# A minibinder against a putative nucleic acid-binding protein from Neolewinella

A leucine near the target's C-terminus is the most distinctive residue of this site, with side chains from two binder helices gathered around it. It belongs to a largely helical hydrophobic patch bordered by charged residues. The target is a putative nucleic acid-binding protein from Neolewinella, possibly a single domain of it, and the binder has 93 residues.

Target sequence: MRAVIADTSCLIIFTKLDQLDILRDTFQGLATTDKVAEEFGPLPNWINVTTEYDRGLYTELSQTLGIGESSCIALAAGEQDALLIIDDRQAKRTAEGIGVECIGSLGTLLIAKQHGVIDQVGHLLDEIQKTDFRVSKKIIDTVRRLAGEL

Starting binder: MSEEVKRKLKRILREAIERLRRYRDENEDARDLYDALIRFLKKFRKSISSEDFIFLVFRIVTKSEEIGGIDLVDIDELLELVDERREEKRRRQ

Modelled complex:
Amino acid sequence: MRAVIADTSCLIIFTKLDQLDILRDTFQGLATTDKVAEEFGPLPNWINVTTEYDRGLYTELSQTLGIGESSCIALAAGEQDALLIIDDRQAKRTAEGIGVECIGSLGTLLIAKQHGVIDQVGHLLDEIQKTDFRVSKKIIDTVRRLAGEL
Amino acid sequence: MSEEVKRKLKRILREAIERLRRYRDENEDARDLYDALIRFLKKFRKSISSEDFIFLVFRIVTKSEEIGGIDLVDIDELLELVDERREEKRRRQ
């Protein structure tokens, strides 16, 4: 079973959309770290919050990345098969460099659509554009088209 | 996926790889994408799941934005290929 790990930004955006249940219904289990929980605040019980990750790797990563990101990468790196939901470009590149498969919040919407958890992404993309989540119009339009909604 | 769609995809990916080769030593995002496309083409001989295809296209578009200032591939042609495959799937039932 694939371990799915969510960074703070993913939790924030899906909470702002009032759509955190999309993550629950898309993945068979969702984990995050104590560091993300400190940044984000109270989390629903179905999100597994863990402290069990390589502290040496976490410490090394935290020299150049955020605390939450570093903990999530360290957690993901210790899993046999992990998917890390993370949006920061530098953090994603670093994770990929050590063999961690990553996807962003918008890619997660595409997975949810493909799994039949949601029927359409379009209105959610509209709501995302009203937030402070930074994404270009080109990427938004690409997501719509890949979802088959253009 | 029809053989025509596969052939078009392979051509587009090879063109992107050729352009990325010029930048891979000076840009980490370009190197990451170059390596990913090479790995994808090596696996690309039987069939590609819809999920794999969609996420490949998404990765190409997002990395092109991150690299900046580079015409890696005709994005419109690539997205038209996505539409073409979707239409083929609908017409089969």
């Amino acid at each position: 079973m694939r371990a799915v790990i969510a960074d703070t930004s993913c939790l924030i955006i899906f909470t702002k959309l009032d759509q955190l249940d999309i993550l629950r219904d898309t993945f068979q289990g969702l984990a995050t770290t104590d560091k993300v929980a400190e940044e984000f605040g109270p989390l629903p019980n179905w999100i597994n919050v863990t402290t069990e990750y390589d502290r040496g790797l976490y410490t090394e990563l935290s020299q150049t990345l955020g605390i939450g990101e570093s903990s999530c990468i360290a957690l993901a790196a210790g899993e046999q098969d992990a998917l890390l939901i993370i949006d920061d470009r530098q953090a994603k590149r670093t994770a990929e460099g050590i063999g961690v498969e990553c996807i962003g919040s918008l890619g997660t919407l595409l997975i949810a659509k493909q799994h039949g958890v949601i029927d359409q992404v379009g209105h959610l993309l509209d709501e995302i554009q009203k937030t402070d989540f930074r994404v270009s119009k080109k990427i938004i339009d690409t997501v719509r088209r890949l979802a088959g909604e253009l | 996926m029809s053989e025509e769609v596969k052939r078009k995809l392979k051509r587009i990916l090879r063109e992107a790889i050729e352009r990325l080769r010029r930048y891979r030593d000076e840009n980490e995002d370009a190197r990451d994408l170059y390596d990913a496309l090479i790995r994808f083409l090596k696996k690309f001989r039987k069939s590609i799941s819809s999920e794999d295809f969609i996420f490949l296209v998404f990765r190409i578009v997002t990395k092109s934005e991150e690299i900046g200032g580079i015409d890696l591939v005709d994005i419109d042609e690539l997205l038209e290929l996505v539409d073409e495959r979707r239409e083929e799937k609908r017409r089969r039932q």

Nothing here is measured in the lab: all structures are predicted, and each effect is judged from the modelled interface.

That leucine is the target's L146, surrounded at the start by binder I54, V57 and F58 from helix 3 and L79 and V82 from helix 4. Helix 3 runs along the patch, while helices 2, 3 and 4 form salt bridges with the target's R93, E96 and R145, respectively. Each variant is built on the best design so far and compared with it.

## Helix 3 beside R89 and T142

In this model, E66K appears to leave the binder much worse at binding the target. Binder E66, on helix 3, lies against the target's R89 and shares a backbone hydrogen bond with it. With lysine there, the binder cannot be placed reliably. Bringing a positive charge up to an arginine is a plausible cause, and the edit is dropped.

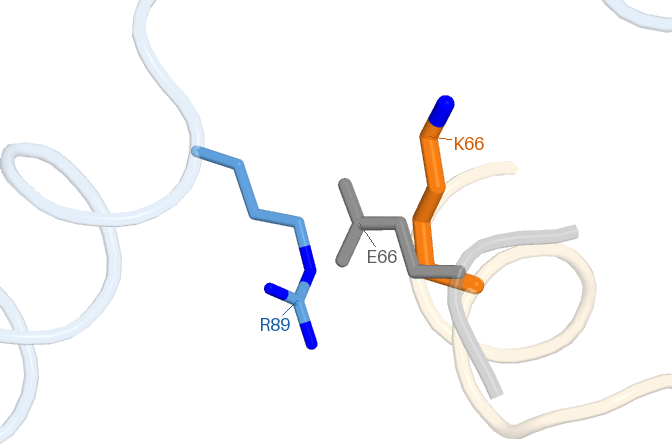
E66K beside the target's R89, with the old side chain in gray, the new one in orange and target residues in blue. These views use one predicted model apiece and draw its polar contacts as dashes; the text goes by what most predictions agree on, which may be fewer bonds.

Against the target, V61Y makes for a far worse predicted binder. The small V61 side chain on helix 3 rests on the target's T142, whereas the tyrosine variant has no dependable binding arrangement. The ring may need more room than this position offers, so valine stays.

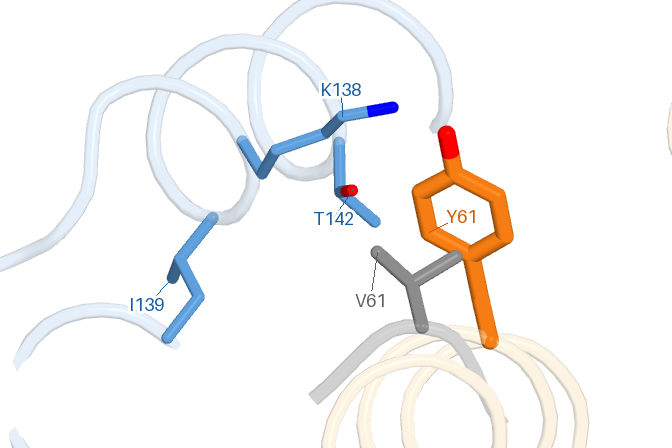
V61Y with the target's K138, I139 and T142.

## The charged border

The E28Y/I75D form of the binder is predicted to grip the target less tightly. On helix 2, tyrosine gives up the salt bridge between binder E28 and the target's R93. On helix 4, the previously unengaged position 75 gains a salt bridge to the target's K138, as does binder D71, and binder R59 meets the target's E101. These additions evidently do not compensate, although the cost cannot be assigned to either edit. Neither is kept.

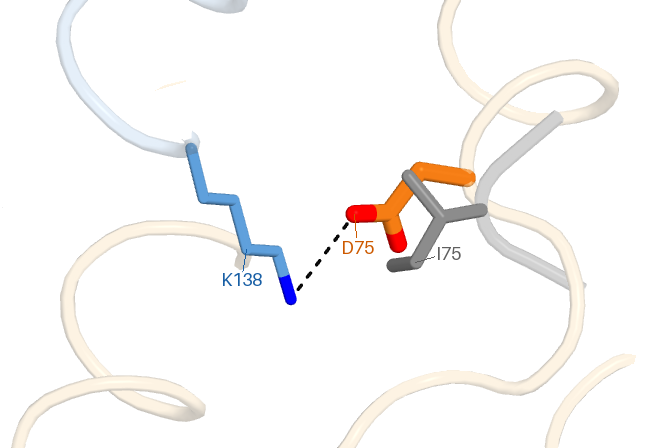
I75D with the target's K138.

E66D/R86K is expected to render the binder less potent at binding the target than the best design so far. Binder E66 adjoins the target's R89, and binder R86, on helix 4, hydrogen-bonds to the backbone of the target's L146. After the edits, the binder's placement is uncertain. Both preserve charge, which suggests that reach or hydrogen-bond geometry matters at one or both positions. The pair is discarded.

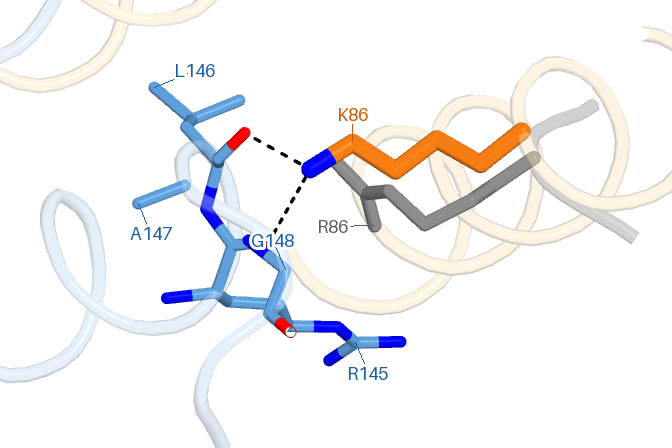
R86K with the target's R145, L146, A147 and G148.

## The patch from I111 to L146

The F55H/K63R variant shows far poorer predicted binding. On helix 3, binder F55 covers the target's I103 and I111, and binder K63 pairs with the target's E96. The variant yields no trustworthy complex in which to follow these contacts. A polar histidine is probably a poor partner for isoleucines, but the bulkier charged group of arginine could also contribute. Both edits are dropped.

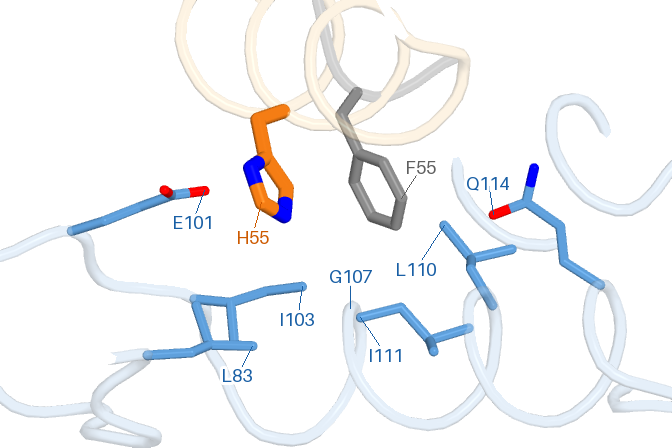
F55H with nearby target residues, including I103, G107, L110 and I111.

In this model, I54M appears to leave the binder much worse at binding the target. Binder I54 sits against the target's L146, and with methionine the model finds no convincing way to seat the binder. Both side chains are hydrophobic, so the compact, branched shape of isoleucine may be what matters. I54 is retained.

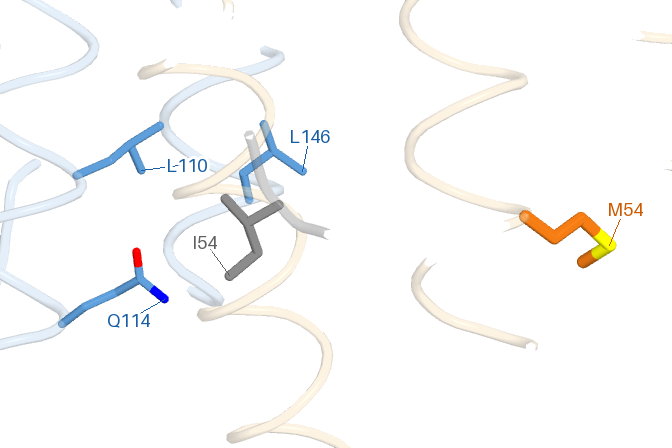
I54M, laid onto the earlier design's pose, with the target's L110, Q114 and L146.

Against the target, L79K makes for a worse predicted binder. Binder L79, on helix 4, contacts the target's R145 and L146, while lysine keeps only R145. The binder shifts, bringing its F55 to the target's L83 and its I75 to R145, but losing both the contact of its I54 with L146 and the salt bridge from its D83 to R145. A positive side chain probably suits neither the leucine nor the arginine, and the edit is not kept.

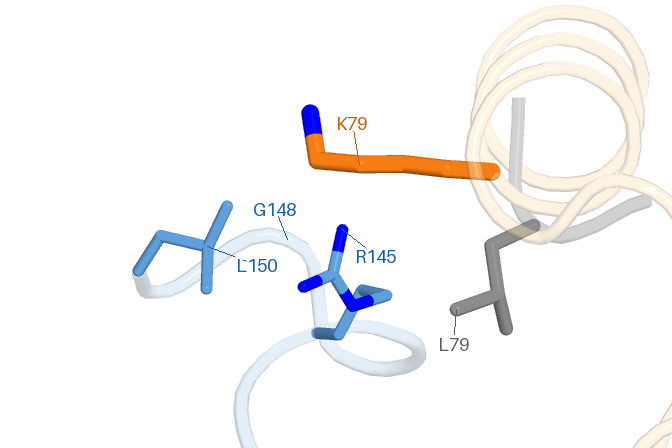
L79K, with the old binder laid onto the new pose, near the target's R145, G148 and L150.

## Helix 1 and the R89–R93 face

The E15K form of the binder is predicted to grip the target more tightly. Position 15, on helix 1, makes no lasting contact with the target as either residue. Elsewhere, binder D32 gains a salt bridge to the target's R93. The effect is presumably indirect, and the contacts do not show how it arises. E15K is carried forward.

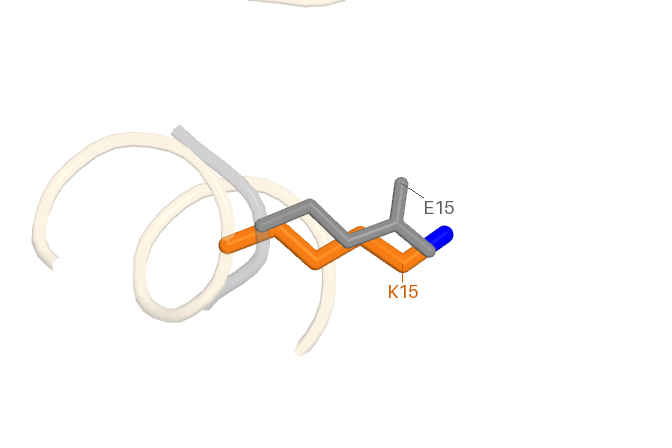
E15K, with no target residue close enough to be drawn.

E66S is expected to render the binder less potent at binding the target than the best design so far. Binder E66 lies along the target's R89, which serine only grazes. Binder I54, F58 and E65 also lose contact with the target's L106, L146 or K138, and binder D32 approaches the like-charged target residue E96. Taken with the lysine and aspartate variants, this suggests that position 66 needs both length and negative charge. Glutamate stays.

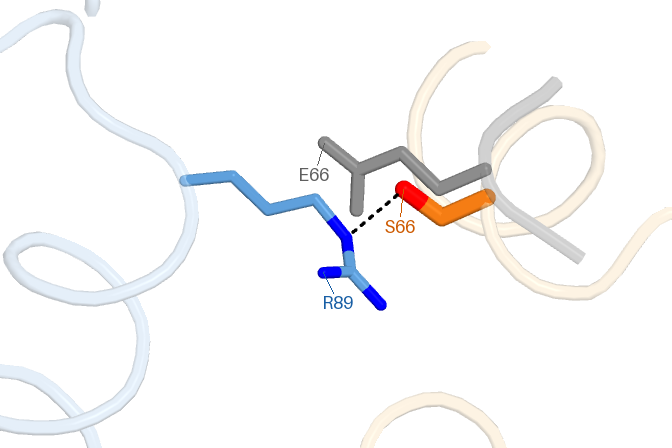
E66S with the target's R89.

## The I111 end of the patch

The E51F variant shows much poorer predicted binding. Binder E51, on helix 3, just brushes the target's I111 and H115, and phenylalanine finds no stable partner. Binder E28 and D32 lose their salt bridges to the target's R93, and binder D29 loses one to R89. Binder E66 now engages the target's K92 and R93 but comes close to its acidic E96. The large ring may disturb how the helix sits, though local contacts do not explain such distant changes. The edit is dropped.

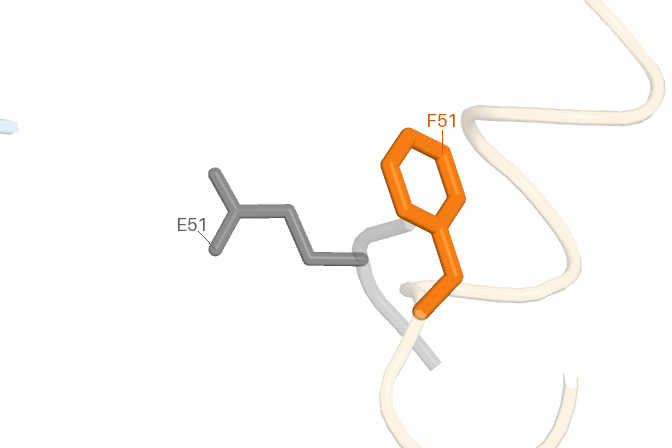
E51F, with the old binder laid onto the new pose and no target residue close enough to be drawn.

In this model, F55D appears to leave the binder worse at binding the target. Aspartate abandons the contacts that binder F55 makes with the target's I103 and I111, and binder E65 parts from the target's K138. A short, charged side chain is probably unable to cover this hydrophobic surface, and it is not adopted.

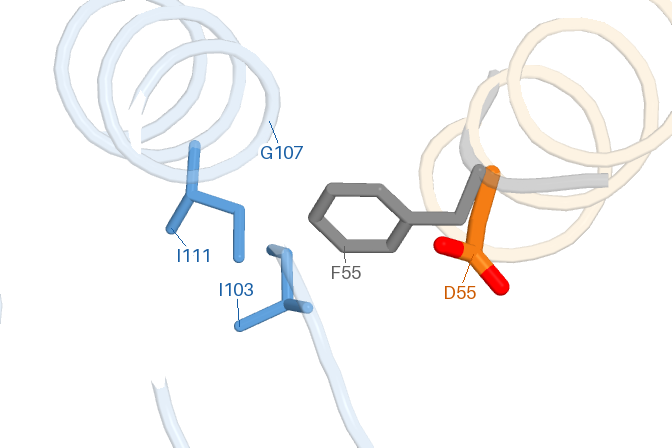
F55D with the target's I103, G107 and I111.

Against the target, F55L makes for a better predicted binder. Leucine keeps the contact with the target's I111 but not I103, and binder E51 now also settles against I111. Binder E65 leaves the target's K138, and binder R86 loses a hydrogen bond to the backbone of the target's R145. Unlike histidine or aspartate, leucine keeps position 55 nonpolar, and its smaller size may let the helix sit more snugly. F55L joins the best design so far.

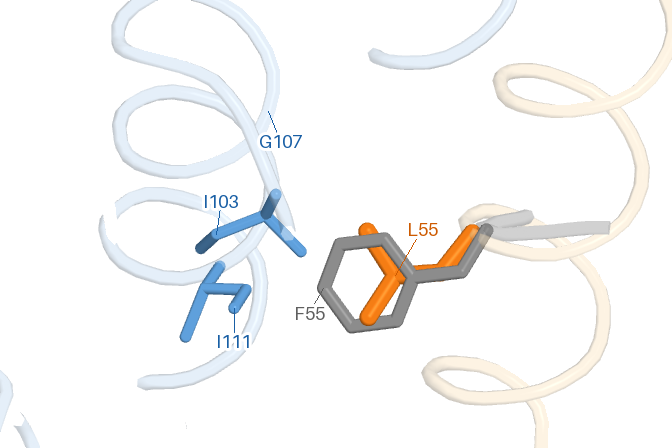
F55L with the target's I103, G107 and I111.

## Helices 2 and 3 and the following loop

The A36F/I70E form of the binder is predicted to grip the target more tightly. Neither position 36, on helix 2, nor position 70, in a loop, holds a consistent target contact before or after. Binder E51 does gain the target's Q114, and binder L55 reaches the target's I103. A small adjustment of helix 3 may be responsible, but neither edit can be credited alone. Both are carried forward.

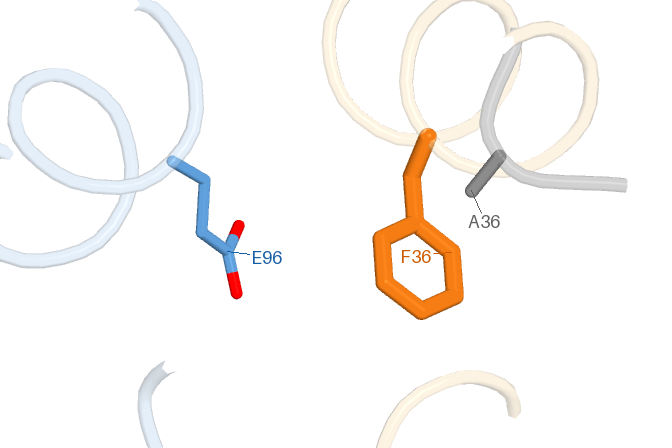
A36F with the target's E96.

R39A/F58V is expected to render the binder far less potent at binding the target than the best design so far. Binder R39, on helix 2, gives up only a glancing contact with the target's E96. Binder F58, however, spans the target's L106, G107, L110, I139, V143 and L146, whereas valine just skims L110 and L146. Binder I54 moves from L146 to L110, binder E51 loses the target's Q114 and H115, and binder R86 meets the target's G148. Emptying the middle of the patch is the likelier cause, though the edits are not tested separately. Both are discarded.

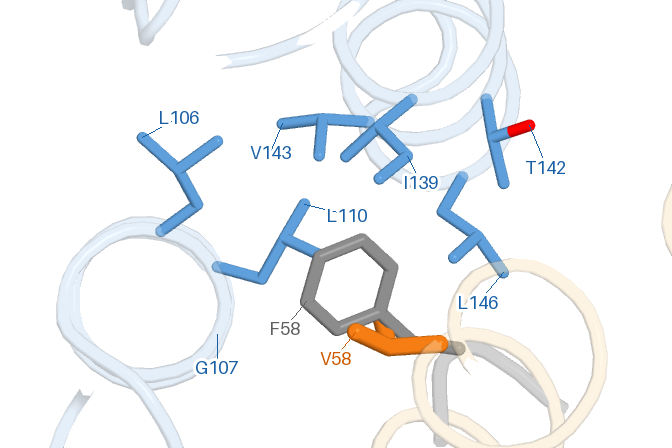
F58V with the target's L106, G107, L110, I139, T142, V143 and L146.

The E51L/T62Q variant shows better predicted binding. Binder position 51 trades a hydrogen bond with the target's H115 for contact with I111, while keeping Q114. Position 62, also on helix 3, only brushes the target's K92 and I139 as either residue. Binder L55 exchanges the target's I103 for L110, and binder F58 adds the target's T142. These changes come despite binder E28 losing its salt bridge to the target's R93 and binder R59 nearing the like-charged K92. Leucine may extend the nonpolar contact without the bulk of phenylalanine, but its share of the gain is not isolated. Both edits are carried forward.

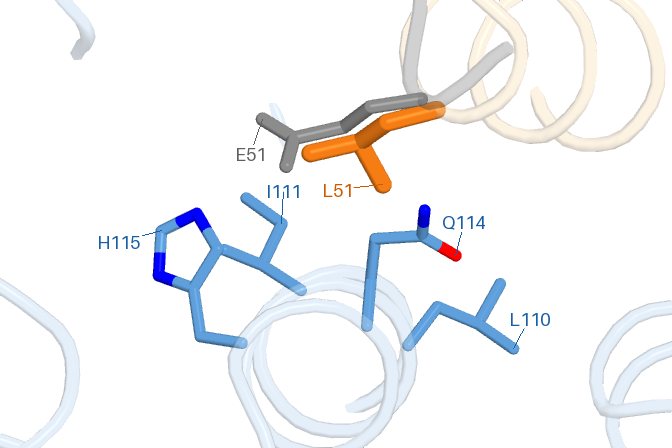
E51L with the target's L110, I111, Q114 and H115.

## Helix 4 beside R145

In this model, D83E appears to leave the binder no better or worse at binding the target. Binder D83 forms a salt bridge with the target's R145, which the longer glutamate only grazes. Meanwhile, binder E28 regains its bridge to the target's R93. The two changes may offset each other, or the R145 bridge may contribute little. D83 is retained.

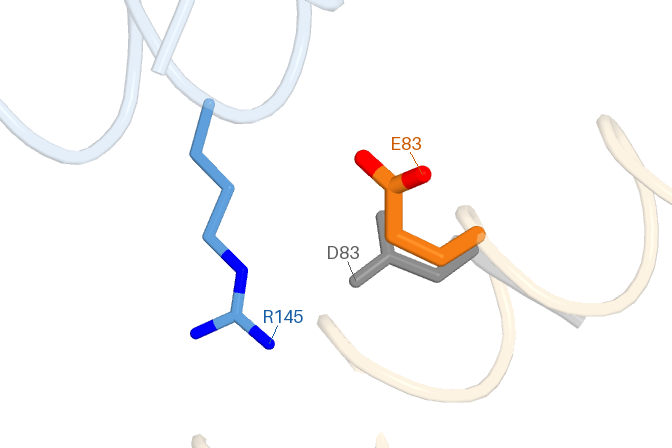
D83E with the target's R145.

Against the target, V82A/D83E makes for an essentially unchanged predicted binder. Binder position 82 goes from resting on the target's L146 to scarcely reaching it, and position 83 again gives up its salt bridge to the target's R145. Since D83E alone is neutral, the valine also seems to add little. Neither edit is adopted.

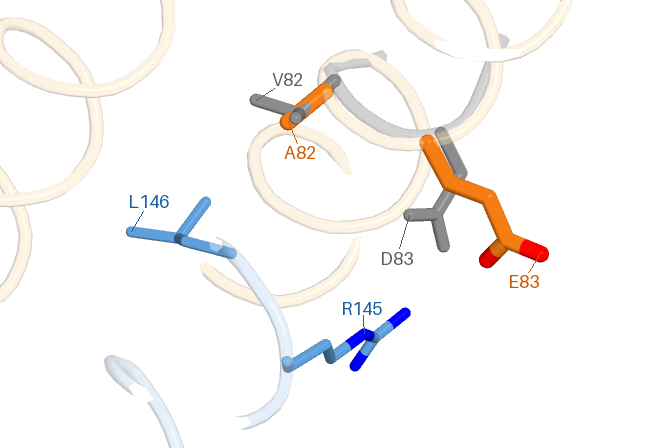
V82A/D83E with the target's R145 and L146.

## The whole interface

The best design overall carries E15K/A36F/E51L/F55L/T62Q/I70E. Its modelled interface is confident, and it is predicted to bind far better than the starting binder.

Final binder: MSEEVKRKLKRILRKAIERLRRYRDENEDARDLYDFLIRFLKKFRKSISSLDFILLVFRIVQKSEEIGGEDLVDIDELLELVDERREEKRRRQ

In this complex, binder F36 rests against the target's E96, and binder E65 hydrogen-bonds to the target's S136.

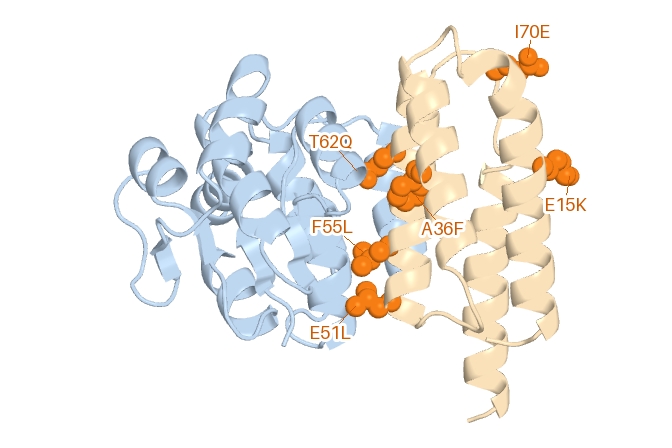
The final complex, with the target in pale blue, the binder in pale orange and side chains that differ from the start as orange spheres.

The predictions favor a closely fitted hydrophobic face on binder helix 3. They point to a large aromatic at position 58 to span the middle of the patch, leucines at 51 and 55 against the target's I111, isoleucine at 54 against its L146, and a small valine at 61 over its T142. On helix 4, leucine is favored at 79, while 82 and 83 tolerate the modest edits tried.

Around this face, the favored binder sets D29, D32 and the long E66 against the target's R89 and R93. Its R59 and K63 pair with the target's E96, and its R86 bonds to the backbone of L146. The predictions argue against aromatic rings at binder positions 51 and 61, methionine at 54, polar or charged residues at 55, lysine at 79, and a shorter or positive side chain at 66. Shrinking 58 also looks costly, though that edit is seen only in a pair.